The target was PqqD, a small peptide chaperone involved in pyrroloquinoline quinone biosynthesis, and the binder was a nanobody (VHH).

Target sequence: MHAPRVRTVITPESRPRLGAHVRLQYDDLRGRWAVLAPEKVLWPDDISTDILKRCDGTASLYEIIAALIRDYNAPEDEIGPDVMAFLQQWSDQLLVRCEVEA

Starting nanobody: QVQLVESGGGLVQAGGSLRLSCAASRRTSSIKIMAWFRQAPGKEREFVAKIKWSDGSTTYGDSVKGRFTISRDKGKNTVYLQMDSLKPEDTAVYYCAASRFDTDDFGTSVGVYWGQGTQVTVSS

Here is the predicted structure of the unmutated complex.
């Protein structure tokens, strides 16, 4: 049983990646993308899947948001905060992590 | 960002009715779906109903079909849940949710916002 860890705060400079033992995998049987975690399977929608595919530890939130603006017809002033809130929620669940820059 | 405020919860006897309201703090056209979920103690959060903002089309969870009705007032950015023929099994915290995208997966999707919840208690 772990004590609550210090919260990682997601910022535009963050470079997120999937958490330890978390995988994004296409499920051929169901025709959808799944997130496989140690204790659960999650079924993100298309835009959420696209965000998670870009969480490779090298792309910043700036770059992820810019790509989504280009690929989806959504206003920057709404999609930016949406992506940050989404990744913060997933980080809080240990499904996404960020390397802290020293 | 969107803030959601639920109201209308309370204590009611089995067979009774309640109407929940959820007002979105802003507006303007960015919300595509509003929905109700509920969570009873010790259980997973359960989908109750959703309504597409543009055309008013609705979808219901199997456990509430025929008893609950979701509706909207576009002018007030408000969604309602009329709950009739209430049962003790309907006892839960009811959560309003709004999505800026067309999604079925409110728990795993970007652009989803949640209210703080309102308690509904159905006594036998």
């Amino acid at each position: 049983m772990h004590a609550p860890r210090v919260r990682t705060v997601i910022t535009p400079e963050s470079r997120p990646r999937l958490g330890a033992h978390v995988r994004l995998q296409y499920d051929d049987l169901r025709g959808r993308w799944a997130v496989l975690a140690p204790e659960k399977v999650l079924w993100p929608d298309d835009i959420s899947t696209d965000i998670l595919k870009r969480c490779d530890g090298t792309a910043s939130l700036y770059e992820i948001i810019a790509a989504l603006i280009r690929d989806y017809n959504a206003p920057e002033d709404e999609i930016g905060p949406d992506v940050m809130a989404f990744l913060q929620q997933w980080s809080d669940q240990l499904l996404v992590r960020c390397e802290v820059e020293a | 960002q969107v803030q959601l405020v639920e109201s209308g919860g309370g204590l009611v006897q089995a067979g009774g009715s309640l109407r929940l309201s959820c007002a979105a703090s802003r507006r303007t056209s960015s919300i595509k779906i509003m929905a109700w979920f509920r969570q009873a103690p010790g259980k997973e959060r359960e989908f109750v109903a959703k309504i597409k903002w543009s055309d008013g089309s609705t979808t219901y969870g199997d456990s509430v079909k025929g008893r609950f009705t979701i509706s909207r007032d576009k002018g007030k950015n408000t969604v309602y849940l009329q709950m009739d023929s209430l049962k003790p099994e309907d006892t839960a915290v009811y959560y309003c949710a709004a999505s800026r995208f067309d999604t079925d997966d409110f728990g795993t999707s970007v652009g989803v916002y949640w209210g703080q919840g309102t308690q509904v208690t159905v006594s036998s």

The site on PqqD combined hydrophobic helical residues (Ile47, Ile51, Ile79, Val83, Phe86 and Trp90) with the acidic Glu78 and Asp82. It also took in Arg32 and Leu42, on strands, and a loop running from Trp43 to Asp45. Residues are numbered sequentially along each chain, not by an antibody scheme.

The starting nanobody engaged this surface through CDR3. Its Phe101, Thr108 and Val110 lay against hydrophobic side chains, Arg100 and Asp105 formed salt bridges, and Thr103, Ser109 and Tyr113 hydrogen-bonded to target aspartates. All structures and outcomes were computed, not measured experimentally.

## Design 1: Y113K

Y113K ranked lower than the starting nanobody, which remained the current lead. Binder Tyr113 had hydrogen-bonded to target Asp82. Although lysine can pair with aspartate, the variant could not be placed reliably, suggesting that a positive charge did not replace what the tyrosine provided.

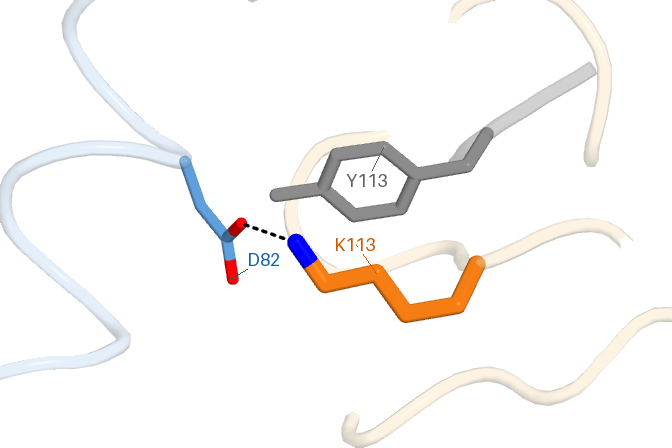
Y113K beside target Asp82, with the old side chain in gray, the new one in orange and the target in blue. Each close-up shows one of several predicted models, with close polar atoms joined by dashes; the text goes by what most predictions agree on, which may be fewer bonds.

## Design 2: T108A

T108A produced a large predicted gain and became the current lead. Binder Thr108 had rested on target Leu42, whereas alanine also lay against Trp43 and Pro44. The smaller, nonpolar side chain probably let CDR3 settle closer to this strand and loop. Binder Asp104 gained a salt bridge to target Arg32, and binder Asp105 now leaned on Trp43 and hydrogen-bonded to its backbone. The hydrogen bonds from binder Thr103 and Ser109 to target Asp45 were lost.

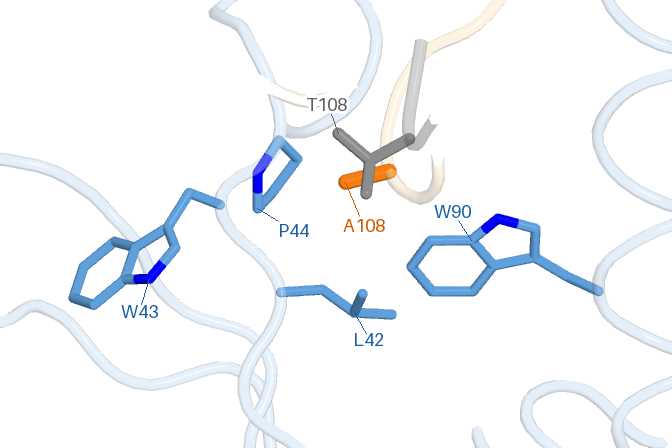
T108A with target Leu42, Trp43, Pro44 and Trp90.

## Design 3: R26F

Predicted affinity was much lower with R26F, in CDR1, and the substitution was dropped. Binder Arg26 had made no consistent contact with PqqD, and the variant had no dependable modelled position, so the contacts did not explain the loss.

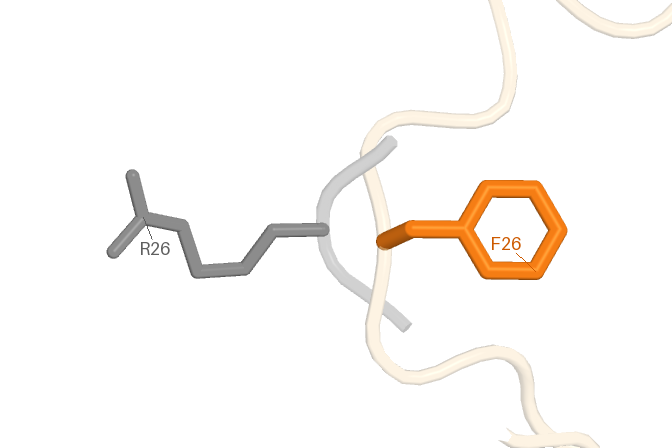
R26F superimposed on the earlier pose, with no target residue near enough to draw.

## Design 4: R100W, F101Y, V110P

Together, R100W, F101Y and V110P ranked far below the current lead. Binder Arg100 had formed salt bridges with target Glu78 and Asp82, while Phe101 only grazed Asp82. Binder Val110 had sat among target Ile47, Ile51, Asp82, Val83 and Phe86, with a backbone hydrogen bond to Ser48. No reliable complex emerged. Tryptophan lacks the charge and proline the backbone amide hydrogen, so either could have contributed.

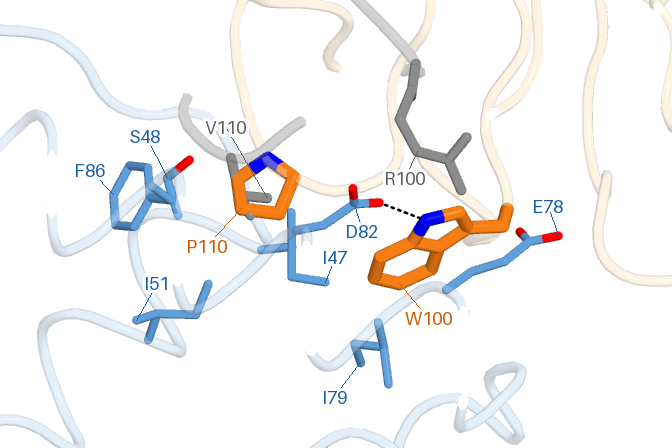
V110P and R100W with target Ile47, Ser48, Ile51, Glu78, Asp82 and Phe86.

## Design 5: A108S, S109G, V110I

The combination of A108S, S109G and V110I was predicted to be very harmful and was discarded. It altered the binder's alanine against target Leu42 to Pro44, its lightly engaged Ser109 and its valine against the helices. The new contacts could not be established; added polarity, flexibility and bulk were all possible causes.

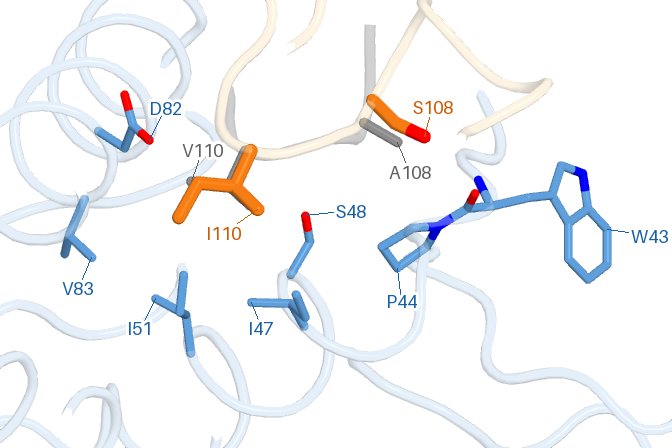
V110I and A108S with target Trp43, Pro44, Ile47, Ile51 and Val83.

## Design 6: T103P, G107D, G111S

A design carrying T103P, G107D and G111S outperformed the current lead in silico and replaced it. Binder Pro103 rested on target Asp45, where threonine had no stable contact. Binder Ser111 lay against target Asp82 and hydrogen-bonded to it, whereas glycine had only brushed it. Binder Asp107 stayed peripheral, near target Trp90.

Elsewhere, binder Ser109 gained a hydrogen bond to the Asp45 backbone, and Arg100 lost its packing against Asp82 but kept the salt bridge. The new hydroxyl and a stiffer loop were plausible benefits, although no substitution was tested alone.

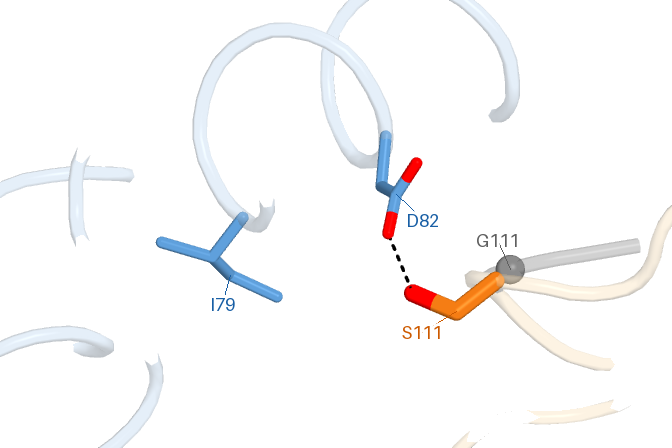
G111S with target Ile79 and Asp82.

## Design 7: S54D

S54D, in CDR2, gave a predicted loss and was not retained. Neither serine nor aspartate at this binder position made lasting contact with the target, leaving the result unexplained.

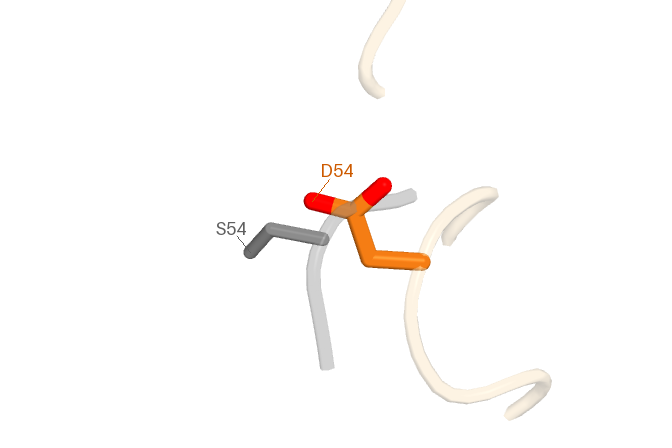
S54D, with no target residue close enough to be shown.

## Design 8: D104S, S109P, Y113L

With D104S, S109P and Y113L, the design ranked far lower than the current lead. The original binder residues had all made polar contacts, with target Arg32, the Asp45 backbone and Asp82, respectively. The replacements were poorly equipped to reproduce these, which may explain why no convincing complex was obtained.

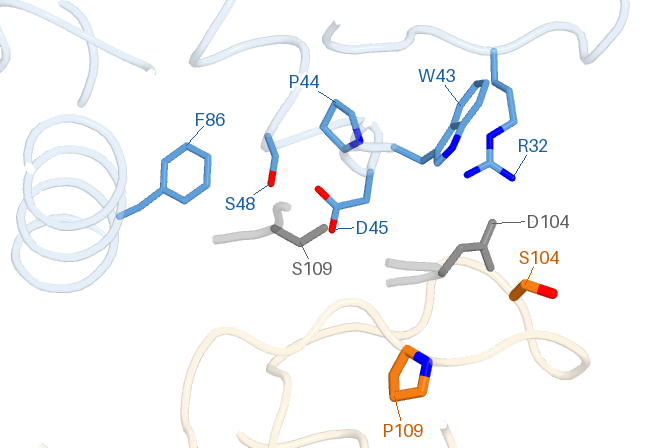
D104S and S109P overlaid on the earlier pose, with target Arg32, Trp43, Pro44 and Asp45.

## Design 9: D104R, A108S, S111G

D104R, A108S and S111G caused a large predicted loss and were rejected. Binder Arg104 reached target Asp46 and the Pro44 backbone, but put a positive charge beside Arg32 in place of a salt bridge. Binder Ser108 only skimmed the surface that alanine had packed against, and Gly111 gave up the hydrogen bond to target Asp82. Binder Asp105 and Ser109 also lost their bonds to the target backbone. Any of these changes could have contributed.

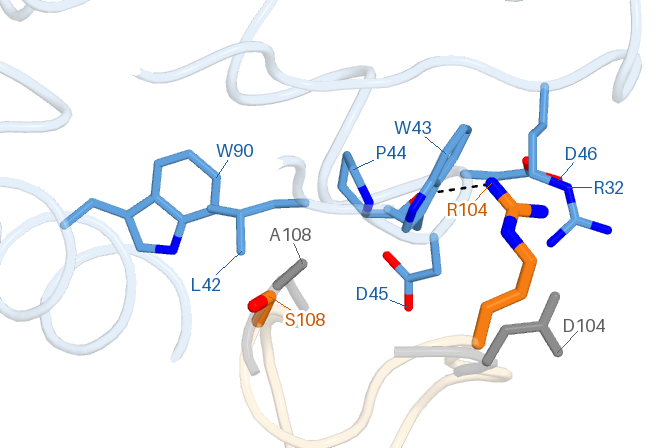
A108S and D104R with target Arg32, Leu42, Pro44 and Asp46.

## Design 10: D104G, A108S, V110I

The design with D104G, A108S and V110I underperformed badly in silico, leaving the current lead in place. Binder Gly104 offered nothing to target Arg32, and Ser108 again made only glancing contacts. Binder Ile110 kept the valine's partners, but Phe101 and Pro103 came away from target Ile79 and Asp45, and binder Asp105 lost its bond to target Trp43. The loop appeared less well seated overall.

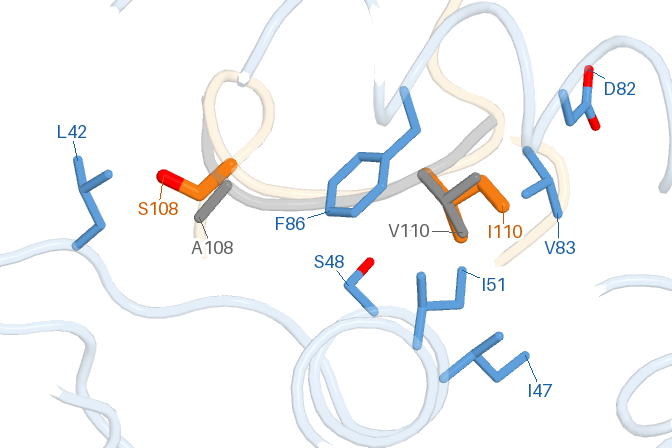
V110I and A108S with target Leu42, Ile47, Ile51, Val83 and Phe86.

## Design 11: R100N, D105V, S109H

Predicted affinity fell sharply with R100N, D105V and S109H, and none was kept. The binder lost the charge that had paired with target Glu78 and Asp82 and the carboxylate beside Trp43, while a bulky histidine replaced the serine bonded to the Asp45 backbone. The modelled placement was too uncertain to show new contacts.

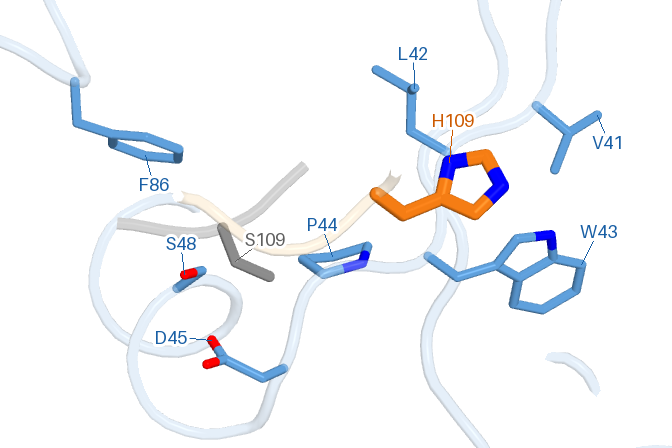
S109H superimposed on the earlier pose, with target Trp43, Pro44, Asp45, Ser48 and Phe86.

## Design 12: S30T, F101L, D105E

S30T, F101L and D105E together ranked much lower and were set aside. Binder Thr30, in CDR1, lacked serine's hydrogen bond to target Glu78, and binder Leu101 lacked phenylalanine's contacts with target Ile47 and Ile79. Binder Glu105 still touched target Trp43 but no longer bonded to its backbone. The nanobody shifted, gaining hydrogen bonds to target Ser48 and Asp45 while losing the Arg32 salt bridge and packing on Leu42 and Asp45. Similar chemistry was apparently insufficient without similar shape.

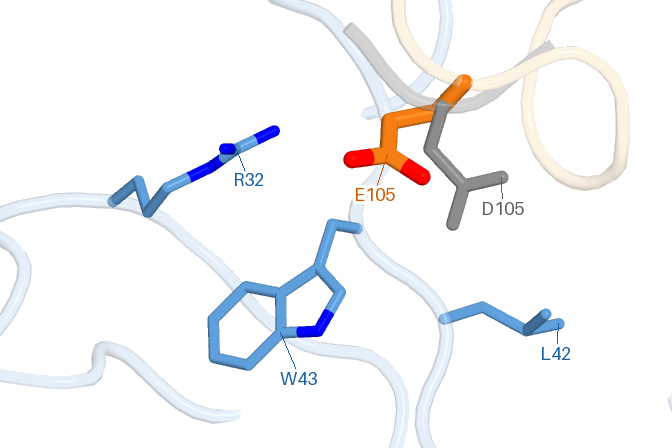
D105E with target Arg32, Leu42 and Trp43.

## Design 13: F101A

F101A was predicted to be harmful and was not adopted. The binder's phenyl ring had covered target Ile47 and Ile79, which alanine did not reach, and binder Val110 also lost contact with Ile47. New hydrogen bonds to target Asp45, Ser48 and Trp90 apparently did not offset the missing hydrophobic packing.

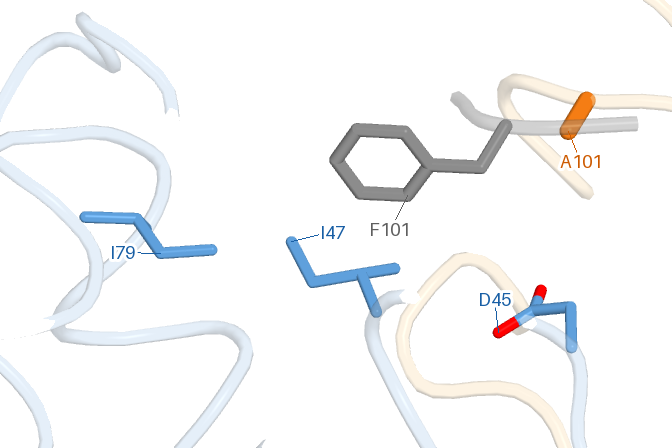
F101A with target Asp45, Ile47 and Ile79.

## Design 14: R100K

R100K underperformed the current lead in silico. Binder Lys100 preserved the salt bridges to target Glu78 and Asp82, but not arginine's packing against Glu78. Binder Phe101 and Pro103 also lost their packing, although contacts appeared elsewhere with target Asp45, Ala85 and Trp90. The broad guanidinium group may therefore have helped position the loop as well as supplying charge.

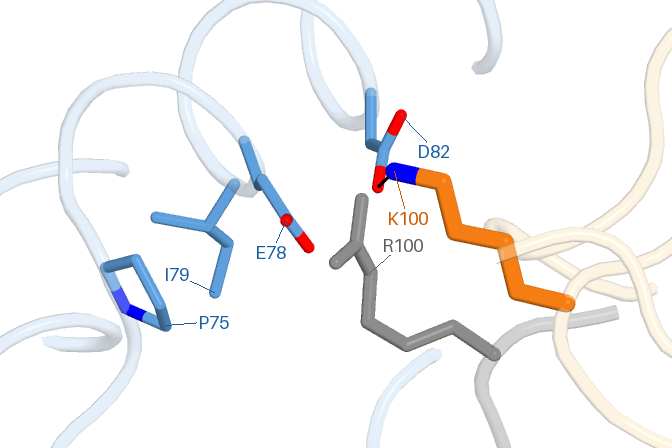
R100K with target Pro75, Glu78, Ile79 and Asp82.

## Design 15: Y113N

Y113N lowered predicted affinity, so tyrosine was retained. Binder Tyr113 had both lain against and hydrogen-bonded to target Asp82, which the shorter asparagine scarcely reached. Packing by binder Phe101 and Pro103 was again lost, despite new hydrogen bonds to target Asp45 and Ser48. Taken with Y113K, this suggested that tyrosine's ring and distal hydroxyl mattered more than polarity alone.

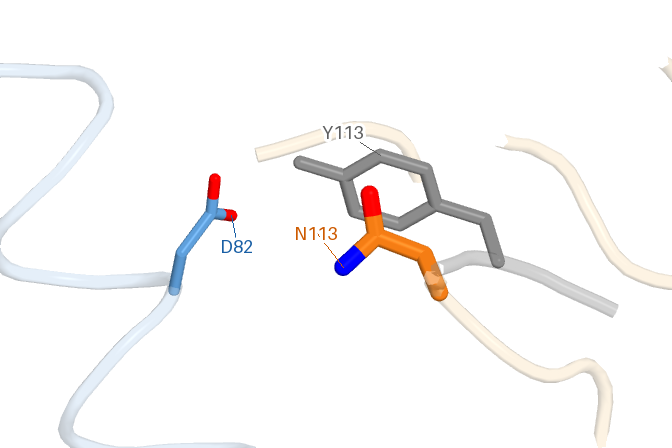
Y113N with target Asp82.

## Design 16: V110I

On its own, V110I brought a large predicted loss and was rejected. Binder Ile110 kept the backbone hydrogen bond to target Ser48 and most of the valine's neighbours, but lost Ile47. Binder Phe101 parted from target Ile79, and binder Pro103 and Ser109 lost contacts with target Asp45. An extra methylene group seemed enough to unseat the loop, and may also have contributed to the losses in designs 5 and 10.

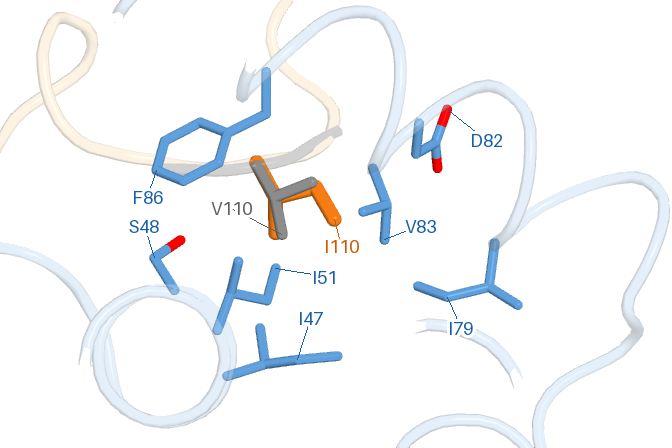
V110I with target Ile47, Ser48, Ile51, Asp82, Val83 and Phe86.

## Design 17: D105Y, D107L, V110W

D105Y, D107L and V110W ranked far below the current lead. The variant could not be positioned with confidence. Tryptophan was probably too large for the space that binder Val110 had filled against the helices, and tyrosine may have disrupted the bond to the target Trp43 backbone. Binder Asp107 had only grazed target Trp90, but the individual effects could not be separated.

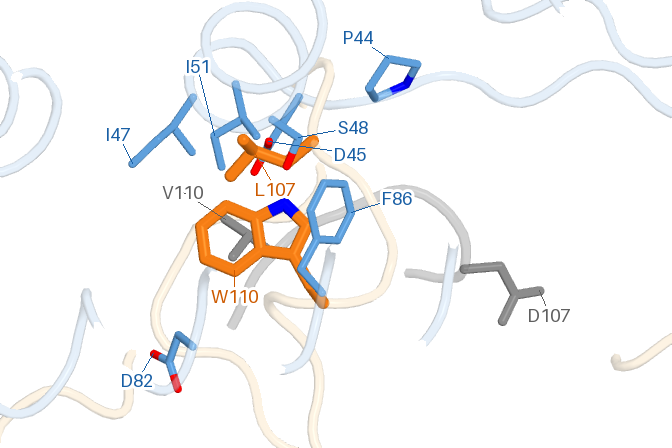
V110W and D107L overlaid on the earlier pose, with target Pro44, Ile47, Ser48, Ile51 and Phe86.

## Final design and interface preferences

The best design overall was design 6, which carried T103P, G107D, T108A and G111S. It ranked far higher than the starting nanobody, and its interface was predicted with moderate confidence.

Final nanobody: QVQLVESGGGLVQAGGSLRLSCAASRRTSSIKIMAWFRQAPGKEREFVAKIKWSDGSTTYGDSVKGRFTISRDKGKNTVYLQMDSLKPEDTAVYYCAASRFDPDDFDASVSVYWGQGTQVTVSS

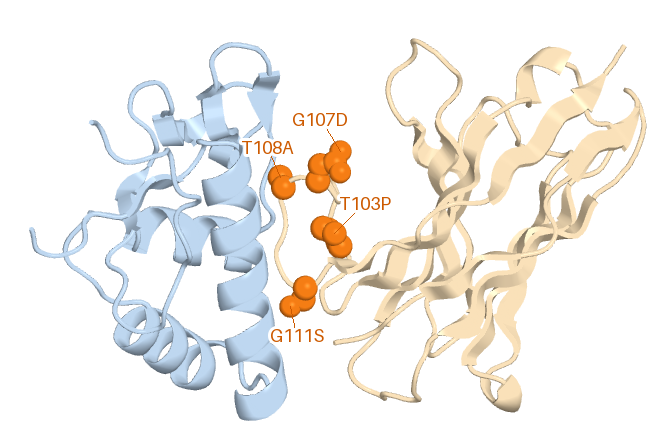
The final complex, with PqqD in pale blue, the nanobody in pale orange and side chains that differ from the start as orange spheres.

The predictions favored a closely fitted CDR3 with compact nonpolar side chains at its centre: binder Ala108 against target Leu42, Trp43 and Pro44, and binder Val110 against the hydrophobic helical surface. A larger ring, binder Phe101, suited target Ile47 and Ile79.

Around this core, the target's acidic Glu78 and Asp82 were best met by binder Arg100, supported by hydroxyl-bearing Ser30, Ser111 and Tyr113. Binder Asp104 and Asp105 matched target Arg32 and Trp43, and binder Pro103 and Ser109 met target Asp45. Of these surrounding positions, only 100 and 113 were tested individually.

The predictions disfavored extra bulk at binder position 110, threonine at 108, removal of the ring at 101, lysine at 100 and replacement of Tyr113. On the weaker evidence of combined substitutions, they also argued against serine at 108 and against altering the aspartates at 104 and 105.